User: The site on this DUF2922 domain-containing protein from Bacillales mixes greasy side chains with polar backbone groups across helix, strand and loops. How can a minibinder cover the first without stranding the second away from water?

The target: MTNTLQLIFQLENDKALTLSVAAPKENVTDAEVAAVMQTIVEQNAFKRDDASIVAKKAARLVNRTVKEFNVM

The starting binder, 89 residues long: SNYDPKNDYFTVEDLKKLSKRQRKVAILLLGLLVGDSKDKKILKVAKKFKKTGGDVKKFSKKEKEILVKFVREHKNLNKLFYLIKKQNQ

Predicted starting complex, target first:
Amino acid sequence: MTNTLQLIFQLENDKALTLSVAAPKENVTDAEVAAVMQTIVEQNAFKRDDASIVAKKAARLVNRTVKEFNVM
Amino acid sequence: SNYDPKNDYFTVEDLKKLSKRQRKVAILLLGLLVGDSKDKKILKVAKKFKKTGGDVKKFSKKEKEILVKFVREHKNLNKLFYLIKKQNQ
């Protein structure tokens, strides 16, 4: 099972920027995620196409599991 | 941009060059990952990194290498740290 934490930001243009964190620790809290995202916004730590991040947009934890069927 | 994981990996020298702004982000990103580590050395080093505000001047060479190895083992984290250092270009 693989988990990816996606941090989704609004840029100053019409685009969004998604930063992915693979295999986050167990029991990541809303507060921890919000703090990371707010610090990224405040520090202007990332850009895309010279556009700065202006706000948090969303965060989601994406779980991927695989079931293999016997088709032979 | 032009991220190449084979050639664009985070180093001890990059760790020393992080700005105060970059260190704040790095502390929080490490906090999302380190709590599940079975390696007591990375837990201790990450706690020290948070306590010092990311100031590695008082870290031993070994402590810096432990931190950098952890970053490199987590490819998405290596990419994020690479992008952080490019922000100040």

Reply: The structures and binding outcomes here are all computed, not measured. At the start, binder helix 2 lays V25, L28 and L32 along the target helix bearing V36, T39, I40 and Q43, while binder helix 5 gathers L80, L83 and I84 around target F46. Every mutation is in the binder, and each variant is compared with the template, the best design so far.

User: True or false: L to Y at position 32 would outperform the template.

Reply: False, it is predicted to underperform. Binder L32 rests against target V36 and shares a backbone hydrogen bond with target K25. Tyrosine may be too bulky there, but the variant has no reliable modelled arrangement to confirm that.

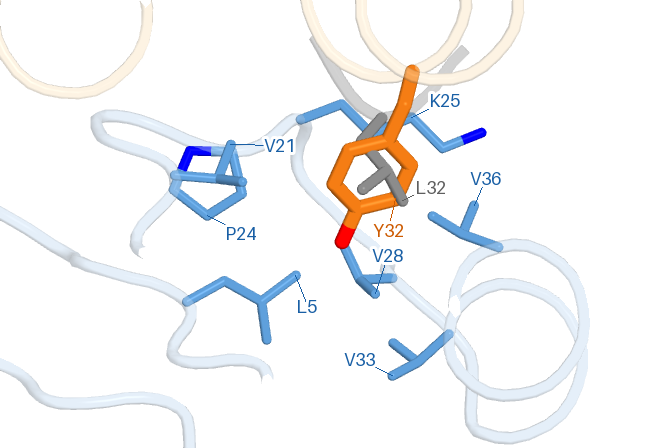
L to Y at position 32, with the old side chain gray, the new one orange and target residues, including L5, K25 and V36, blue. These views use one predicted model apiece and draw its polar contacts as dashes; a bond that most other predictions lack is treated as absent in the text.

User: Give me a call on V to N at position 25: keep, cut or indifferent?

Reply: Cut; predicted binding worsens. Binder V25 lies against target I40 and Q43. The variant's placement is uncertain, though burying a polar amide beside isoleucine would plausibly carry a cost.

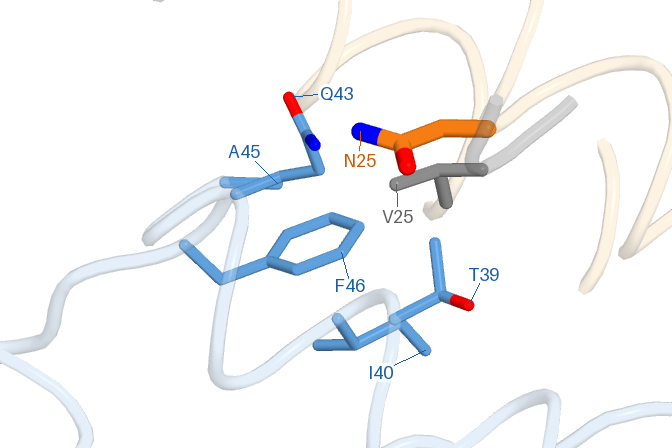
V to N at position 25, near target I40 and Q43.

User: Which way does affinity shift with L to R at position 29 plus G to P at position 35?

Reply: Downward, by prediction. Binder L29 only grazes target V21 and V36, and G35 grazes target K25. No trustworthy complex emerges, and either a charge among hydrocarbons or a stiffened loop could be responsible.

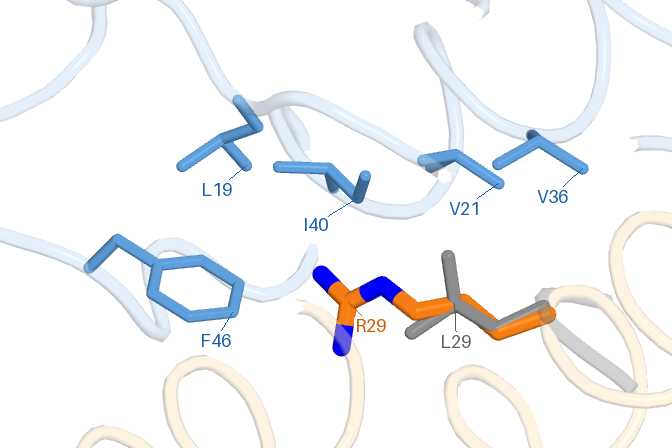
L to R at position 29, near target V21, V36 and I40.

User: Do V to M at position 25 and L to F at position 32 leave binding intact?

Reply: No, they are expected to impair it. The original side chains meet target I40, Q43 and V36. Both replacements stay hydrophobic but grow, so crowding is possible; their placement is unresolved, and neither can be singled out.

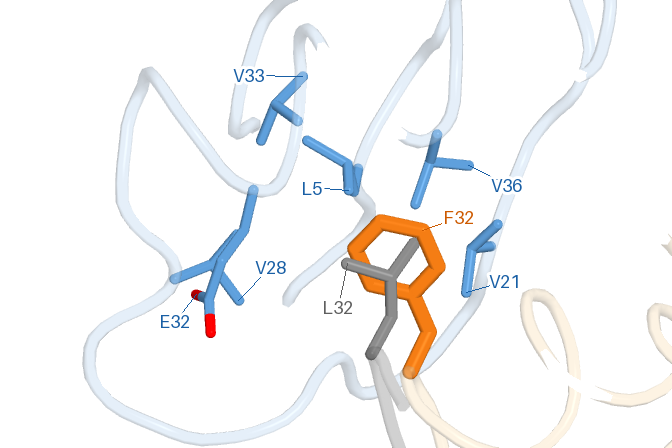
L to F at position 32, near target L5, V33 and V36.

User: What happens with I to N at position 84?

Reply: Predicted binding is roughly unchanged, so the template stays. Binder I84 leans on target F46. Where asparagine would sit is unclear, leaving the tie unexplained.

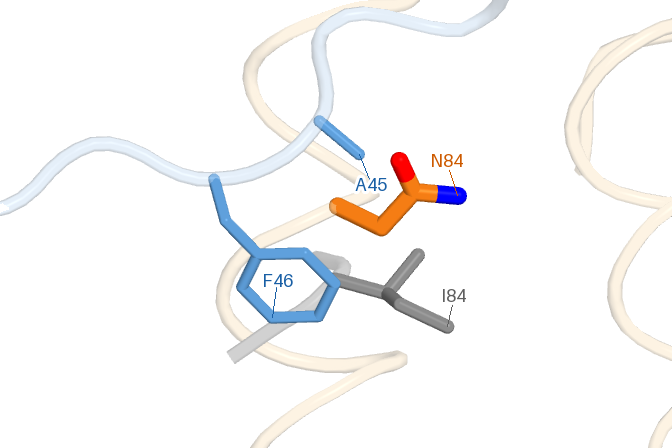
I to N at position 84, beside target A45 and F46.

User: Suppose the mutation is Q to D at position 87. What does binding do?

Reply: It stays put in the predictions. Binder Q87 lies against target K47, whereas the shorter aspartate only skims target N44 through K47. An opposite charge near that lysine brings no evident benefit.

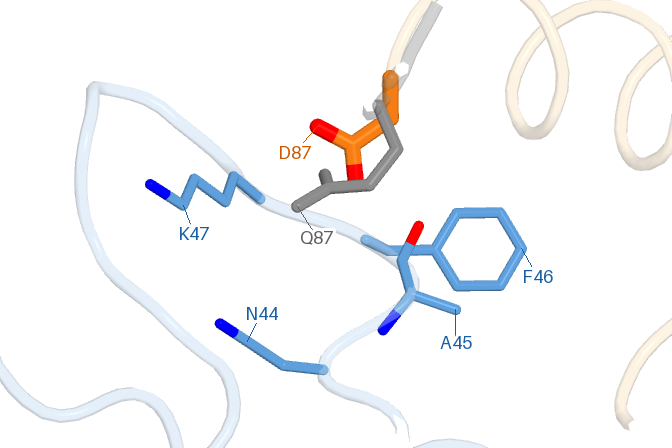
Q to D at position 87, beside target N44 through K47.

User: True or false: L to P at position 83 with Q to K at position 87 would beat the template.

Reply: False, the two are predicted to tie. These positions lose their respective contacts with target F46 and K47, while binder I84 leaves target F46 and binder N76 leaves target A22. Proline also tends to disrupt helices, so the structure does not explain this tolerance.

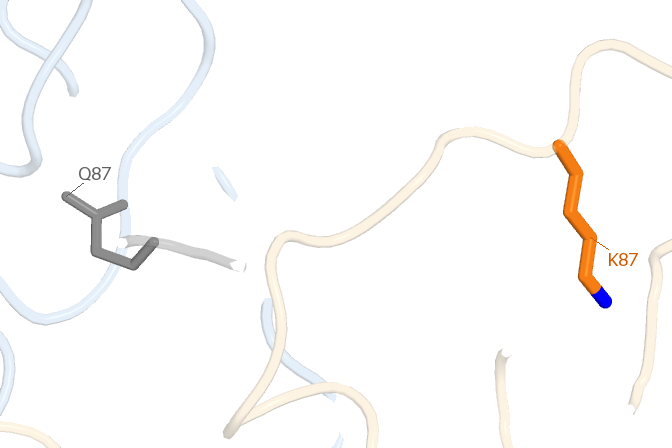
Q to K at position 87, with the old binder overlaid on the new pose and no target residue near enough to draw.

User: Keep, cut or indifferent: K to H at position 24 with L to S at position 32?

Reply: Cut; computed binding worsens. Binder K24 only brushes target T39 and Q43, while L32 covers target V36. Small, polar serine probably gives up that cover, but the variant's geometry is uncertain and histidine may contribute.

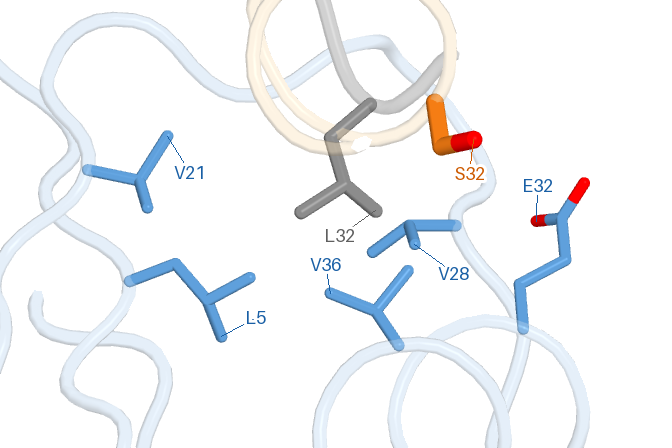
L to S at position 32, near target L5, V21 and V36.

User: Predict the direction in which R to K at position 21 shifts affinity.

Reply: Neither direction; predicted affinity is about the same. Lysine still lies against target Q43 but lacks arginine's hydrogen bond to its backbone, suggesting that bond adds little.

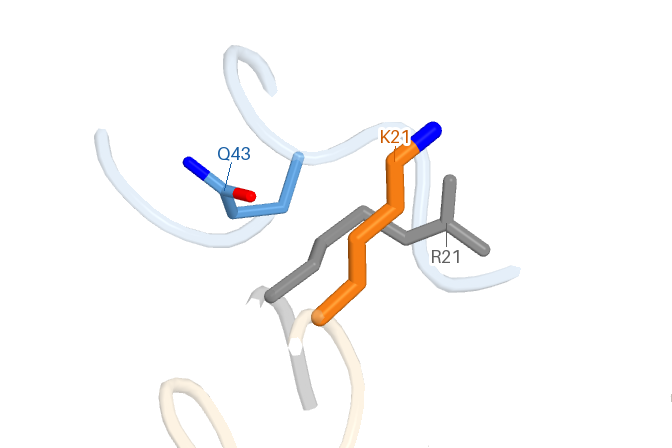
R to K at position 21, beside target Q43.

User: Does binding survive R to S at position 21 plus N to D at position 76?

Reply: Yes, and it is predicted to improve greatly, so both enter the template. Binder S21 hydrogen-bonds to target Q43, replacing arginine's bond to that residue's backbone. Binder N76 rests on target S20 and A22; D76 keeps the S20 contact and bonds to the A22 backbone, fitting a carboxylate's strength as an acceptor. Elsewhere, binder V25 reaches target T39, binder L32 reaches target L5, and binder Q87 bonds to the backbone of target A45. The credit cannot be divided between the mutations.

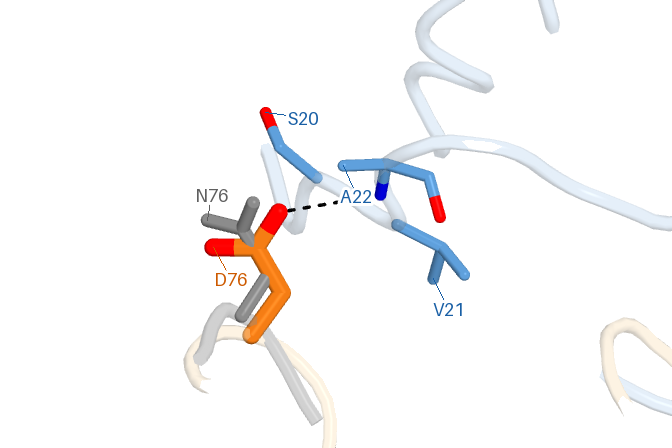
N to D at position 76, beside target S20, V21 and A22.

User: What happens if we go with D to N at position 36?

Reply: Modelled binding gets much weaker. Binder D36 bonds to the backbone of target E26, despite their like charges. Asparagine removes that repulsion but bonds to the backbone of target A23 and P24 instead. Binder G31 loses its bond to target K25, and contacts with target L5 and S20 go too. Aspartate may hold this loop in a position that serves the wider interface.

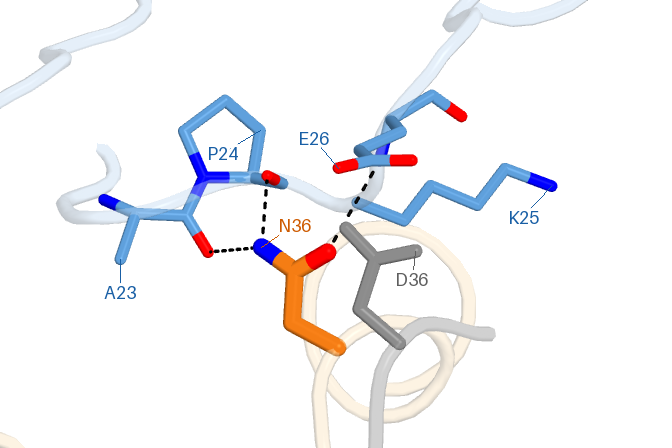
D to N at position 36, beside target A23 through E26.

User: Say we introduce L to M at position 83. What follows?

Reply: Predicted binding increases, and M83 joins the template. Both side chains contact target F46, and binder Q87 loses its bond to target A45, so the contacts show no obvious gain. Flexible, sulfur-bearing methionine may simply fit the aromatic ring better.

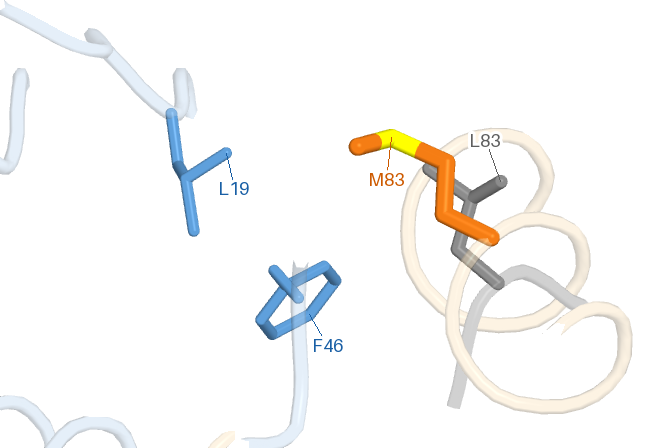
L to M at position 83, near target L19 and F46.

User: True or false: L to D at position 32 would bind better than the template.

Reply: False, it is predicted to fall far behind. Leucine covers target L5 and V36 and bonds to the target K25 backbone; aspartate merely grazes K25. Binder L33 takes over the backbone bond and the L5 contact, but binder G31 loses its own bond to target K25. A charge seems poorly suited to this greasy patch.

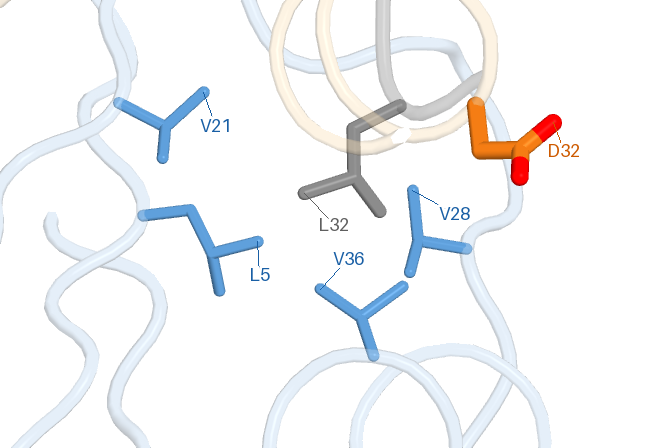
L to D at position 32, near target L5, V21, V28 and V36.

User: What is your call on S to R at position 21 with I to K at position 84?

Reply: Cut; predicted binding worsens sharply. Binder R21 regains its bond to the target Q43 backbone, and K84, like isoleucine, meets target F46. Meanwhile binder V25 shifts from target T39 and A45 to F46, and binder G31 loses its bond to target K25. Either added positive side chain could be unsettling the fit.

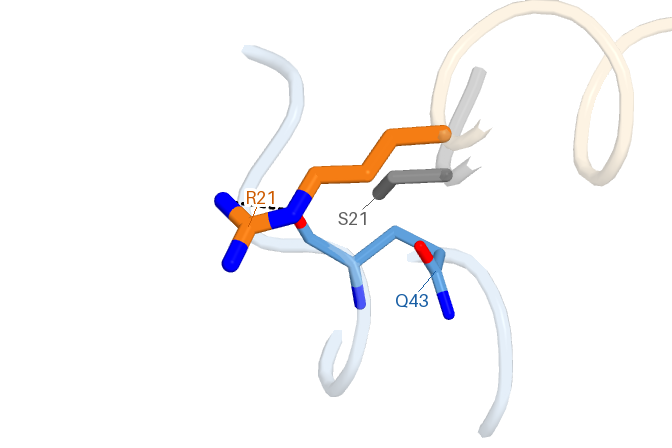
S to R at position 21, beside target Q43.

User: Where does affinity go with L to P at position 32 and D to G at position 76?

Reply: Steeply downward, as computed. Binder P32 keeps a backbone bond to target K25 but gives up leucine's hold on target L5 and V36. Binder G76 hardly reaches target A22, losing aspartate's hydrogen bond and its contacts along that strand. Two attachment points weaken together, so their shares are unknown.

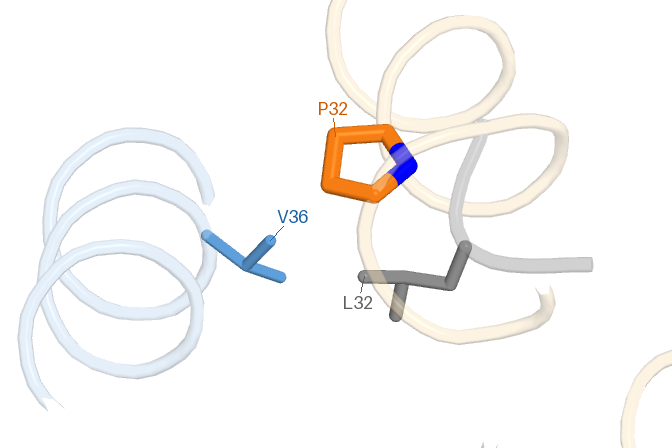
L to P at position 32, near target V36, with the old binder overlaid on the new pose.

User: Does L to V at position 33 leave binding intact?

Reply: Yes, with a large predicted improvement, and V33 is carried forward. Leucine presses on target V21, while valine only skims target V21 through K25. The new contacts appear elsewhere: binder H74 settles against target A22 and bonds to its backbone, and binder L32 reaches target E32. A smaller side chain may let other residues seat more closely.

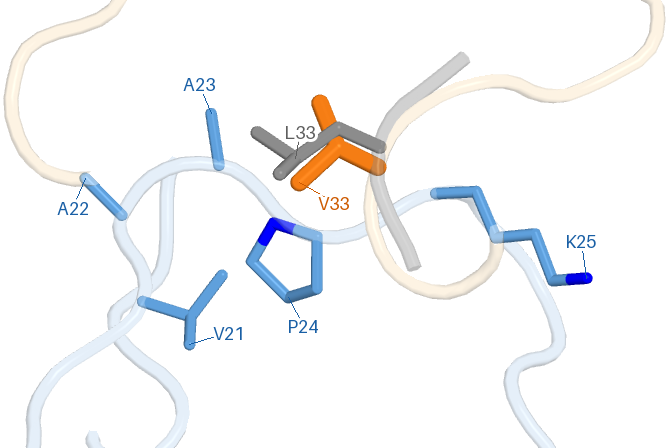
L to V at position 33, beside target V21 through K25.

User: What becomes of binding with K to Y at position 24?

Reply: It is expected to weaken. Tyrosine rests on target T39, which lysine only brushes, but binder V25 loses target T39 and I40, and binder L29 loses its contact with target V36. The ring appears to gain its contact at the expense of more useful ones.

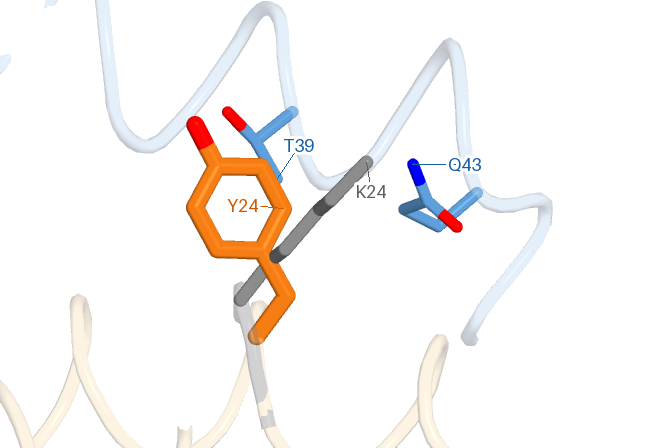
K to Y at position 24, near target T39 and Q43.

User: And if we introduce L to Y at position 28?

Reply: Computed binding stays put, and so does the template. Tyrosine keeps leucine's contacts with target V36 and T39 and adds target A35, while binder L29 and L32 lose target V36 and E32, respectively. The changes may cancel.

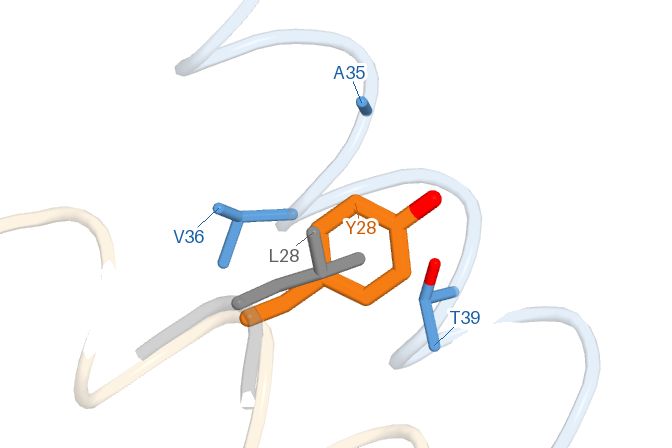
L to Y at position 28, near target A35, V36 and T39.

User: True or false: L to V at position 29 would outperform the template.

Reply: False, it is predicted to bind far more weakly. Leucine sits against target V36, which valine scarcely reaches. Binder V25 also shifts from target T39 to F46, and contacts with target E32 and K47 disappear. The same shortening that helps at position 33 seems here to remove a support.

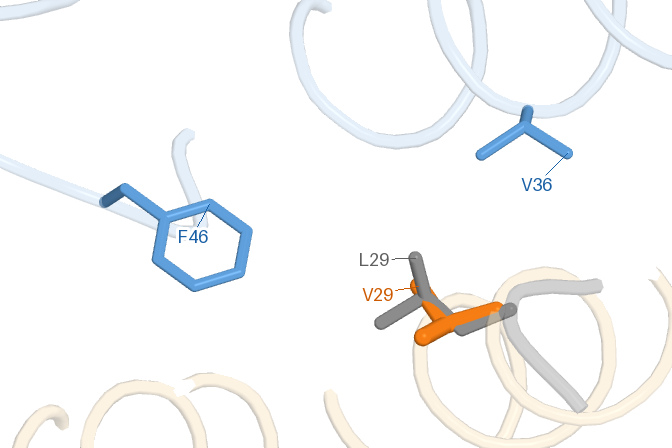
L to V at position 29, near target V36 and F46.

User: Which design comes out best overall?

Reply: The one carrying R to S at position 21, L to V at position 33, N to D at position 76 and L to M at position 83. Its predicted binding is far better than the starting binder's, and its interface is modelled with confidence.

Its sequence: SNYDPKNDYFTVEDLKKLSKSQRKVAILLLGLVVGDSKDKKILKVAKKFKKTGGDVKKFSKKEKEILVKFVREHKDLNKLFYMIKKQNQ

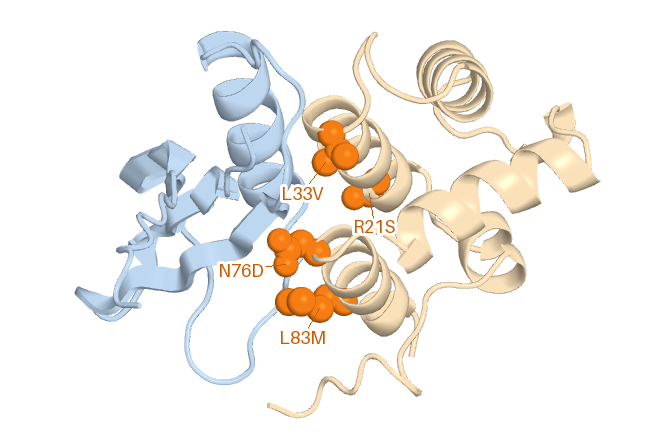
The whole final complex, with the target pale blue, the binder pale orange and side chains that differ from the start as orange spheres.

User: So what does this target want from a binder?

Reply: The predictions favor carefully sized hydrophobic side chains along the target helix from V33 to I40: binder V25, L28, L29 and L32, with a smaller valine at position 33. Position 28 also accepts tyrosine. Around target F46, they favor a second greasy cluster of binder L80, M83 and I84, although positions 83, 84 and nearby 87 tolerate some substitutions and position 80 is untested.

Beside those patches, they favor hydrogen-bond partners: binder H74 and D76 for the backbone of target A22, the binder backbone at G31 and L32 for target K25, and binder S21 for target Q43. The support for S21 and D76 comes only from paired mutations. Aspartate is strongly preferred to asparagine at binder position 36, even though it is not among the final design's main contacts.

They disfavor replacing binder L32, shortening L29, and putting asparagine at position 25 or tyrosine at position 24. A new contact is worth judging by what it does to the contacts around it.